The target was ornithine cyclodeaminase from an unclassified Chloroflexota bacterium.

Target sequence: MKIRILGADAIARACPMHDAIDVVEEGFRALSSGRAHVPLRLVLPLRERDSSVLFMPAALDGGDAATVKVVSVVPGNSSRGLPIVQGAVLLVDATTGSPRALLDGTALTALRTGAAGGVAARRLARSDARVVAVYGSGVQARAQLQALVALRRYREIRVSSRHREHAAAFAAEFSRPGVKVVVSGREAARGADIVACATTSAEPVFDATDLAPGAHVTGVGSYRPDMREIPPEALAGALVVVDQRDAAVAEAGELIAAIEGGLIKKEDLIEIGEDRARRTSAGQRTVFKSVGNAVQDLVVAARVFERAEALGLGSLVEL

Starting minibinder sequence: SKSYKEMSVEELDAELGQWFELIGAEVAIALTNSLRRQAKDAGDKEALDKVLEVMRYAGIEPR

Predicted structure:
């Protein structure tokens, strides 16, 4: 039996960001229509090593594949010159049960994370959006901006980070003719058409009063109930969209704060996979809050594998 | 692979964000606290201060 080994380069060649956006959108639709099977992640403690291994499985009704993303967390690796966090995705043929591919977990996760932001921007942002503000300058911020530029060309991109040198390097990476790419402060969101927040900040990174009518906001930070990367006030009167309603209200601190404060109701949240998750007027503020879901890993892994088979990418090895 | 001791504050901040996405908040917080304890036990004040600054920004309390 042959298994295909797919590293970061093979993943990027097999599944460009625009393809990843398309398949992640289909994954979100499957999730919201009850066709996705995504058990709670399993955390396996390595008891005497202060370490763990996580397993994040997913499958779709009628899908050709099932996947499990396996991620190890080994703090002791800091003294061994090895990565503290490492991961891979195993793809299994849903018809035969045969293992078919092993994919780099870090590259796959970055791709599907950016793609989720791309789905939201495509469905919710104004079609004439020209100014982007990005808060953060790490891997997640980069993935968000990569997805945004895959969809269209902008007049201006503003990068805001508490780390000026890192923001400058990030801005330089995206610099190209005809696009103004600049480092900006907290005010980056002022007059922006799209605001992407990808920080670890426990506190809001912009002021809600800075948002122009019709702005779209994507937040991929705020991983705990007490984090508020997006000011809760920005949710008032907005079309508020999430990847999965129950997970979002359990984890996203700005949603929790807005619900408790009476700014929005849980029943008014829309899932990005629903047909009604779309802008209905130019002046409507839209907010997408993402908490992530293993269905995203599955659909991207399946597309990568399909294209890698067709293009002969990666290493094919006997199992 | 770059040790957290060799990373700048900016780089470790970015790593924490990636950990939140890859392994979820509970495990990422536990990992970050493990690194804090390692730096403290080793008497590495520079590494300890770095981890504490990243934790403060993300609202992670030492445990």
């Amino acid at each position: 039996m042959k298994i295909r080994i797919l590293g970061a380069d093979a993943i990027a060649r097999a599944c460009p960001m625009h393809d990843a956006i398309d398949v992640v959108e289909e994954g979100f639709r499957a999730l919201s229509s009850g066709r996705a099977h995504v058990p709670l992640r399993l955390v396996l403690p390595l008891r005497e090593r202060d370490s763990s291994v996580l397993f994040m499985p997913a499958a779709l009704d009628g899908g050709d594949a099932a996947t499990v993303k396996v991620v190890s967390v080994v703090p002791g690796n800091s003294s061994r010159g090895l990565p503290i966090v490492q991961g891979a995705v195993l793809l299994v043929d849903a018809t035969t049960g045969s293992p078919r591919a092993l994919l780099d977990g870090t590259a796959l996760t970055a791709l599907r994370t950016g793609a989720a932001g791309g789905v939201a921007a495509r469905r919710l942002a104004r079609s004439d959006a020209r100014v982007v503000a990005v808060y953060g300058s790490g891997v997640q911020a980069r993935a968000q901006l990569q997805a945004l530029v895959a969809l269209r060309r902008y007049r201006e991109i503003r990068v805001s980070s508490r780390h000026r040198e890192h923001a400058a390097a990030f801005a330089a990476e995206f610099s190209r003719p005809g696009v103004k790419v600049v480092v900006s402060g907290r005010e980056a969101a002022r007059g922006a058409d799209i605001v992407a927040c990808a920080t670890t900040s426990a506190e809001p990174v912009f002021d809600a009063t800075d948002l122009a009518p019709g702005a779209h906001v994507t937040g991929v930070g705020s991983y705990r109930p007490d984090m508020r990367e997006i000011p809760p006030e920005a949710l008032a009167g907005a079309l508020v969209v999430v990847d999965q309603r129950d997970a979002a209200v359990a984890e996203a601190g700005e949603l929790i704060a807005a619900i408790e404060g009476g700014l929005i109701k849980k029943e008014d949240l829309i899932e990005i996979g629903e047909d009604r998750a779309r802008r209905t007027s130019a002046g409507q503020r839209t907010v997408f809050k993402s908490v992530g879901n293993a269905v995203q890993d599955l659909v991207v892994a399946a597309r990568v594998f399909e294209r890698a088979e067709a293009l002969g990418l990666g290493s094919l090895v006997e199992l | 692979s770059k040790s957290y001791k060799e990373m700048s504050v900016e780089e470790l901040d970015a790593e924490l964000g990636q950990w939140f996405e890859l392994i979820g908040a509970e495990v990422a917080i536990a990992l970050t606290n493990s690194l804090r304890r390692q730096a403290k036990d080793a008497g590495d004040k520079e590494a300890l201060d770095k981890v504490l600054e990243v934790m403060r920004y993300a609202g992670i309390e030492p445990r």

All structures and outcomes here were predicted by a model rather than measured, so real binding may differ.

## Design 1: I23L and Y57E

In the binder's first helix, I23 nestled among target residues L54, V71, V73 and V85. In its third helix, Y57 lay against the target's R162, T200 and S201. Substituting I23L and Y57E weakened predicted binding, and the starting sequence remained the current lead.

Leucine kept the contacts of isoleucine, including a backbone hydrogen bond to target R41, but glutamate lost target T200 and S201. Removing the broad aromatic ring was the likelier cost.

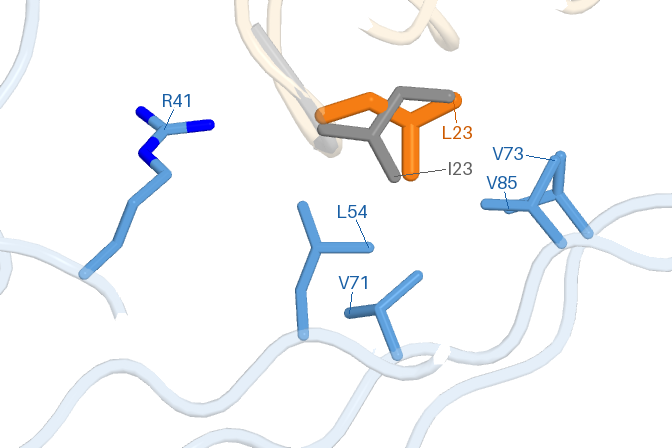
Binder substitution I23L, with the old side chain in gray, the new one in orange and target residues R41, L54, V71, V73 and V85 in blue. Throughout, dashed lines are the polar contacts of just the one model drawn; only those that persist from model to model count as bonds in the text.

## Design 2: A25E and I29E

Two glutamates entered the binder's second helix, where A25 touched target Y223 and R224, and I29 also met R224. Predicted binding was weaker than for the current lead.

Both kept those contacts, and E29 added a salt bridge to target R224. One ion pair may not have repaid the cost of drawing two neighboring acids partly out of water.

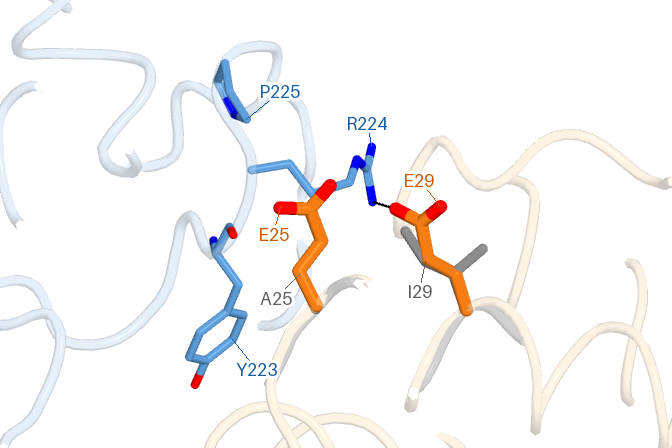
A25E and I29E beside target Y223, R224 and P225.

## Design 3: Q18L and A25P

Binder Q18 only grazed target T106, V139 and Q140, while A25 rested on target Y223 and R224. With Q18L and A25P, predicted binding grew stronger, and this design became the current lead.

L18 still made little contact, P25 kept alanine's partners, and binder E21 settled against target R112. Proline may have stiffened the start of the second helix, and leucine favors helices, but the contacts did not clearly explain the gain.

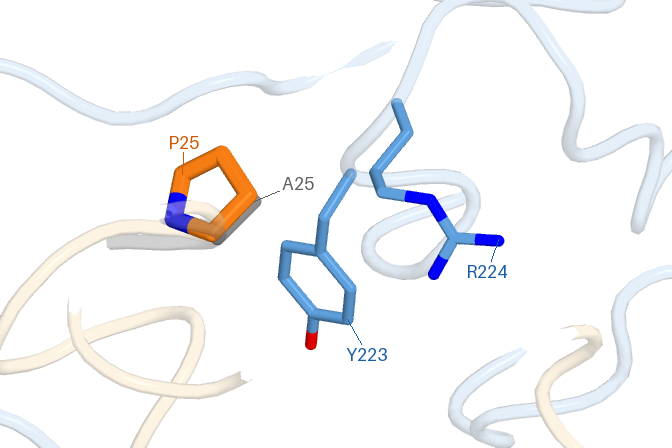
A25P next to target Y223 and R224.

## Design 4: A14W and L35W

Tryptophan replaced both binder A14, which skimmed target G138 and V139, and binder L35, which leaned on target I84. The result was weaker predicted binding.

W14 reached target S137, G138 and H166, but W35 scarcely met I84. Binder Y4 and L16 also lost their contacts with target S78 and T200, respectively, suggesting that the bulky rings disturbed the first helix's fit.

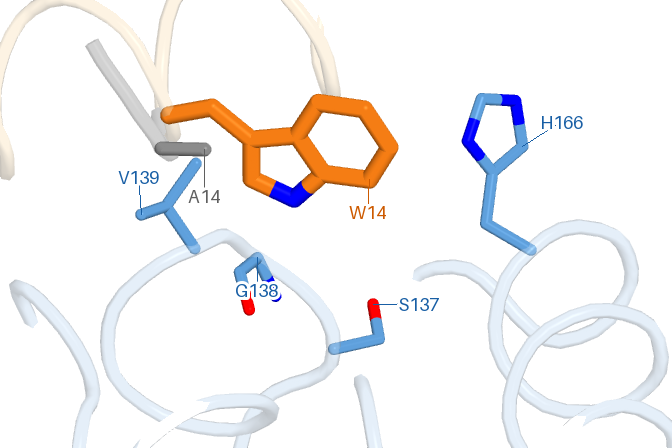
A14W with target S137, G138, V139 and H166.

## Design 5: L31F and Y57T

Binder L31 occupied a hydrophobic patch of target V73, P75 and I84, and Y57 covered target R162, T200 and S201. After L31F and Y57T, predicted binding was much weaker.

The binder could not be placed reliably, so its new contacts were unknown. Phenylalanine may have crowded the patch, or threonine may have been too small to stand in for a ring.

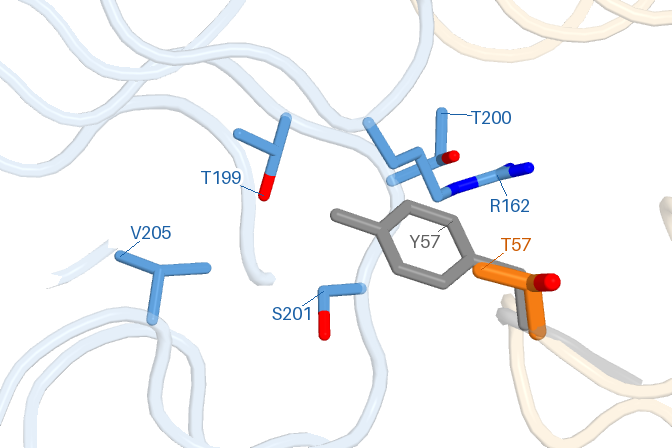
Y57T near target R162, T199, T200 and S201.

## Design 6: K5L, L22D and Y57F

Binder K5 had no lasting contact, L22 sat against target K69 and T109, and Y57 lay on target R162, T200 and S201. Together, K5L, L22D and Y57F strengthened predicted binding, and all three passed into the current lead.

D22, near the end of the first helix, formed salt bridges with target K69 and R112 and a backbone hydrogen bond to R41. An acid plausibly suited this basic pocket better than leucine, although it was not tested alone. F57 preserved tyrosine's contacts without the hydroxyl, and L5 brushed target S78.

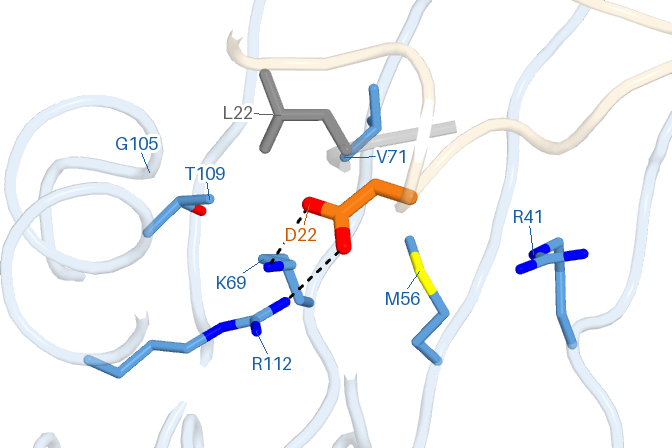
L22D among target R41, M56, K69, T109 and R112.

## Design 7: E15N and K50Q

Binder E15 made only glancing contact with target P83 and V85, and K50, in the third helix, had no consistent partner. Predicted binding became much stronger with E15N and K50Q, making this the current lead.

N15 rested on target V139, while Q50 stayed off the interface. Binder Y4 gained target R80 and G81, and L5 formed a backbone hydrogen bond with target S78, though binder E10 lost target H163 and H166. A shorter, neutral residue at position 15 may have let the first helix reseat, but the two substitutions were not separated.

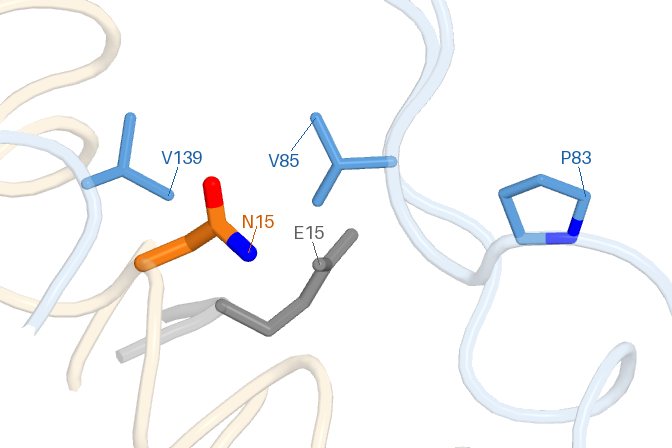
E15N with target P83, V85 and V139.

## Design 8: W19Y and F57E

In the current lead, W19 covered target I84 and V85, and F57 spanned target R162, T199, T200 and S201. Introducing W19Y and F57E gave weaker predicted binding.

Y19 retained only target V85. E57 gained a salt bridge with target R162 but gave up T199 and T200. As in design 1, glutamate seemed a poor exchange for a ring, though the smaller residue at position 19 could also have mattered.

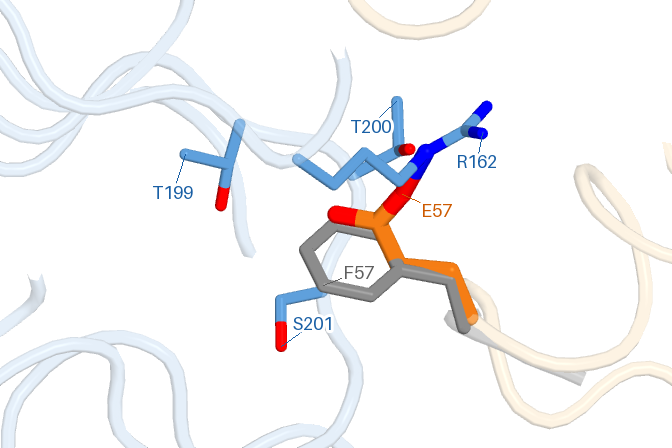
F57E beside target R162, T199, T200 and S201.

## Design 9: D13T, Q38Y and A58H

Binder D13 formed a salt bridge with target R162 and a hydrogen bond with H163. Binder Q38 hydrogen-bonded to target S78 and the P75 backbone, and A58 touched target T200. D13T, Q38Y and A58H left predicted binding far weaker.

T13 lost both of aspartate's bonds. Y38 and H58 found hydrogen bonds to target D50 and T200, respectively, yet binder F57 lost its backbone bond to target A202. The new bonds apparently could not replace the original polar network.

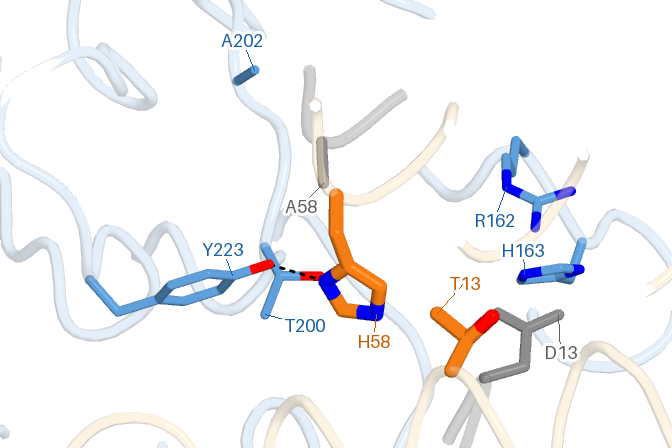
A58H and D13T near target R162, H163, T200 and A202.

## Design 10: F20I and R37M

Binder F20 contacted target T200 and Y223, while R37 paired with the charge of target D50. Predicted binding weakened with F20I and R37M.

I20 reached only target Y223, and the neutral M37 could not keep the salt bridge. Each substitution removed an interaction, so either might have been responsible.

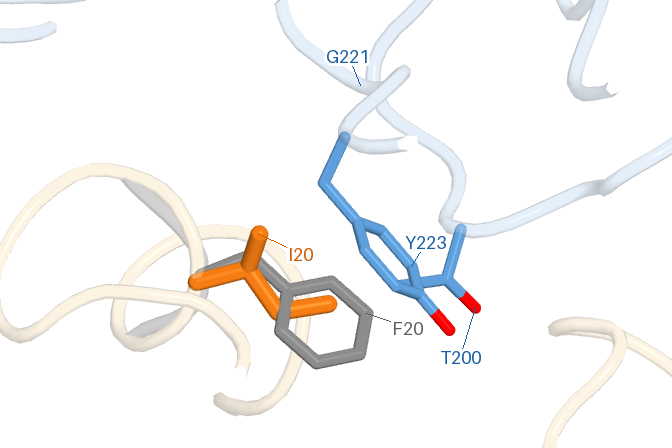
F20I with target T200, G221 and Y223.

## Design 11: Y4V, E11V and L31A

Binder Y4 lay along target S79, R80 and G81, E11 hydrogen-bonded to the backbone of target I84 and V85, and L31 sat on target V73, P75 and I84. Trimming them through Y4V, E11V and L31A produced weaker predicted binding.

V4 touched only target S78, V11 had no stable contact, and A31 hardly reached its patch. Lost packing was a likely cause, with no single substitution isolated.

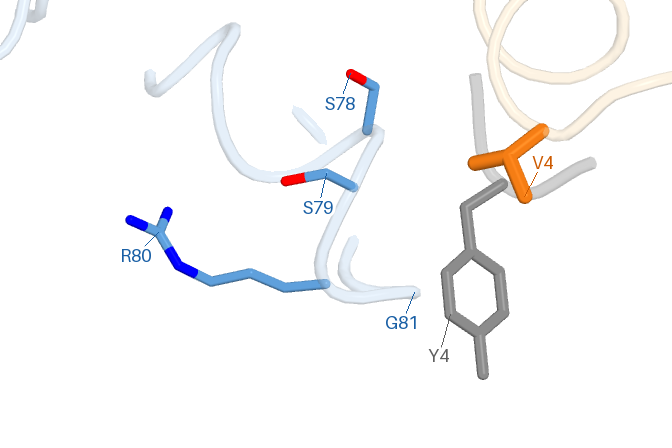
Y4V alongside target S78, S79, R80 and G81.

## Design 12: S8L, D22W and Q38W

Binder S8 touched target S78 and I84, D22 bridged target K69 and R112, and Q38 bonded to target P75 and S78. With S8L, D22W and Q38W, predicted binding was much weaker.

W22 spread across target residues including V71, V85 and T106, but both salt bridges vanished. W38 lost glutamine's hydrogen bonds, and L8 lost target I84. Added bulk probably could not compensate for the missing polar pairings.

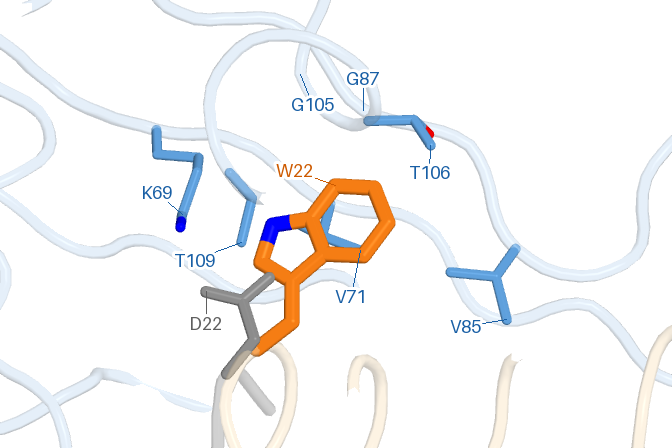
D22W among target K69, V71, V85, T106 and T109.

## Design 13: A14L, L18R and G24S

Binder A14 shared a backbone hydrogen bond with target V139, L18 by now fitted against target T109, T113 and Q140, and the loop residue G24 just reached target R41. Far weaker predicted binding followed A14L, L18R and G24S.

R18 lost target T113 and binder D22 lost target T109, small changes for so large an effect. Arginine may have been unwelcome near target R112, or the binder's turn may have needed glycine's flexibility.

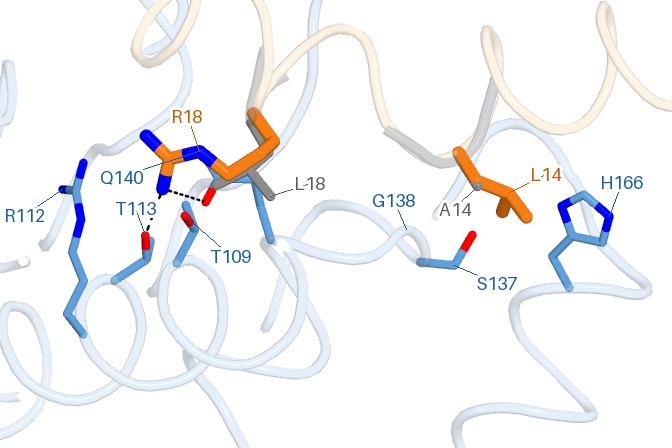
L18R and A14L with target T109, R112, T113, G138 and Q140.

## Design 14: W19R and E21D

Binder W19 lay over target I84 and V85, while E21 formed a salt bridge with target R112 and touched V291 and G292. W19R and E21D made predicted binding much weaker.

D21 kept only a backbone hydrogen bond to target R41, suggesting that the acid needed glutamate's extra reach. R19 met target V85 and T106 but lost I84, and its charge probably suited that hydrophobic surface poorly.

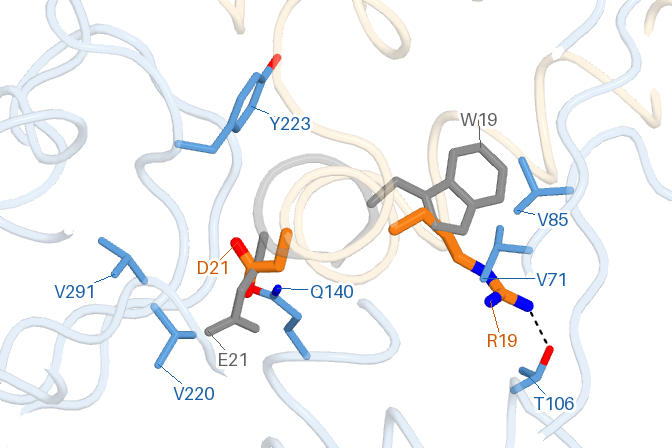
E21D and W19R near target V85, T106, Y223 and V291.

## Design 15: D22I, L31I and I60F

Binder D22 paired with target K69 and R112, L31 contacted target V73, P75 and I84, and I60 had no regular partner. Predicted binding was far weaker for the combination of D22I, L31I and I60F.

I22 touched target V71 and T109 without salt bridges, I31 lost target P75, and F60 gained target R224. As in design 12, removing the acid from the basic pocket was a plausible cause.

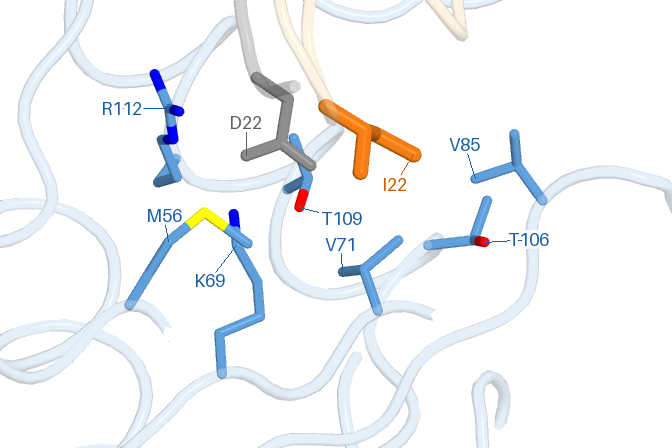
D22I among target K69, V71, T109 and R112.

## Design 16: Y4V, L18K and L35Q

Binder Y4 lined target S79, R80 and G81, L18 met target T109, T113 and Q140, and L35 lightly brushed target P75, S78 and I84. Y4V, L18K and L35Q greatly weakened predicted binding.

No dependable arrangement of the complex emerged. A positive charge at position 18 again accompanied a large loss, as in design 13, but its role remained uncertain.

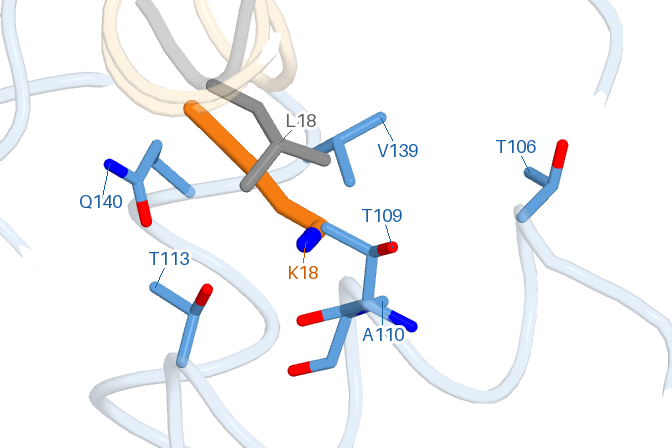
L18K laid onto the current lead's pose, with target T106, T109, T113, V139 and Q140.

## Design 17: E11V and A14Y

Binder E11 hydrogen-bonded to the backbone of target I84 and V85, and A14 to that of target V139. With E11V and A14Y, predicted binding was essentially unchanged, and the current lead was kept.

V11 lost its hold on the target, while Y14 retained the backbone bond and added packing against target G138 and V139. Either the effects offset each other or neither mattered much.

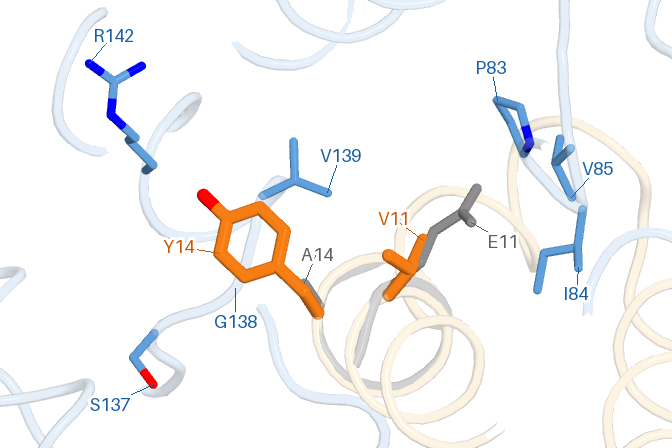
A14Y and E11V with target P83, I84, V85, G138 and V139.

## What the predictions favored

The best overall was design 7, carrying K5L, E15N, Q18L, L22D, A25P, K50Q and Y57F. Its interface was modelled with confidence, and its predicted binding was much stronger than that of the starting sequence.

Final sequence: SKSYLEMSVEELDANLGLWFEDIGPEVAIALTNSLRRQAKDAGDKEALDQVLEVMRFAGIEPR

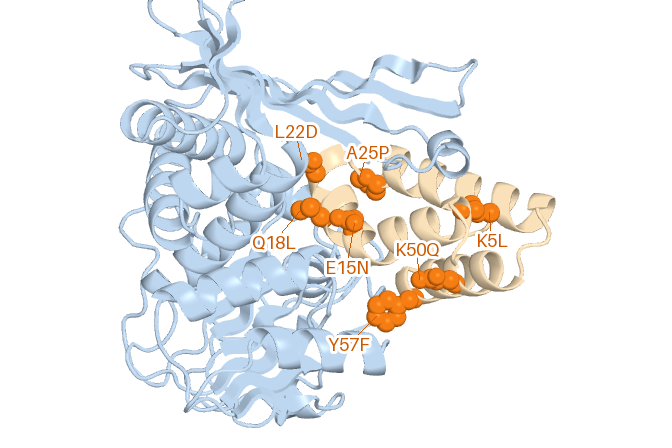
The final complex, with the target in pale blue, the binder in pale orange and the substituted side chains as orange spheres.

The predictions favored acids on the binder's first helix facing the target's basic residues: aspartate at position 22 for K69 and R112, the longer glutamate at 21 for R112, and aspartate at 13 for R162. The same helix did best with neutral asparagine at 15 and leucine at 18.

Hydrophobic binder residues W19, I23, V27 and L31 covered the target surface formed by L54, V71, V73, P75, I84 and V85. Aromatic rings at binder positions 20 and 57 suited the loop around target T200, and binder Y4 lined target S79 to G81. On the second helix, P25 met target R224, S34 and R37 bonded to target D50, and Q38 to target P75 and S78.

Since substitutions were always tested in groups, these preferences were inferences. The predictions argued against hydrophobic residues at binder position 22, a shorter acid at 21, positive charge at 18 or 19, removing the ring at 57, reshaping L31 and putting aromatic bulk at 38. New contacts rarely helped when they came at the expense of established salt bridges, hydrogen bonds or close packing.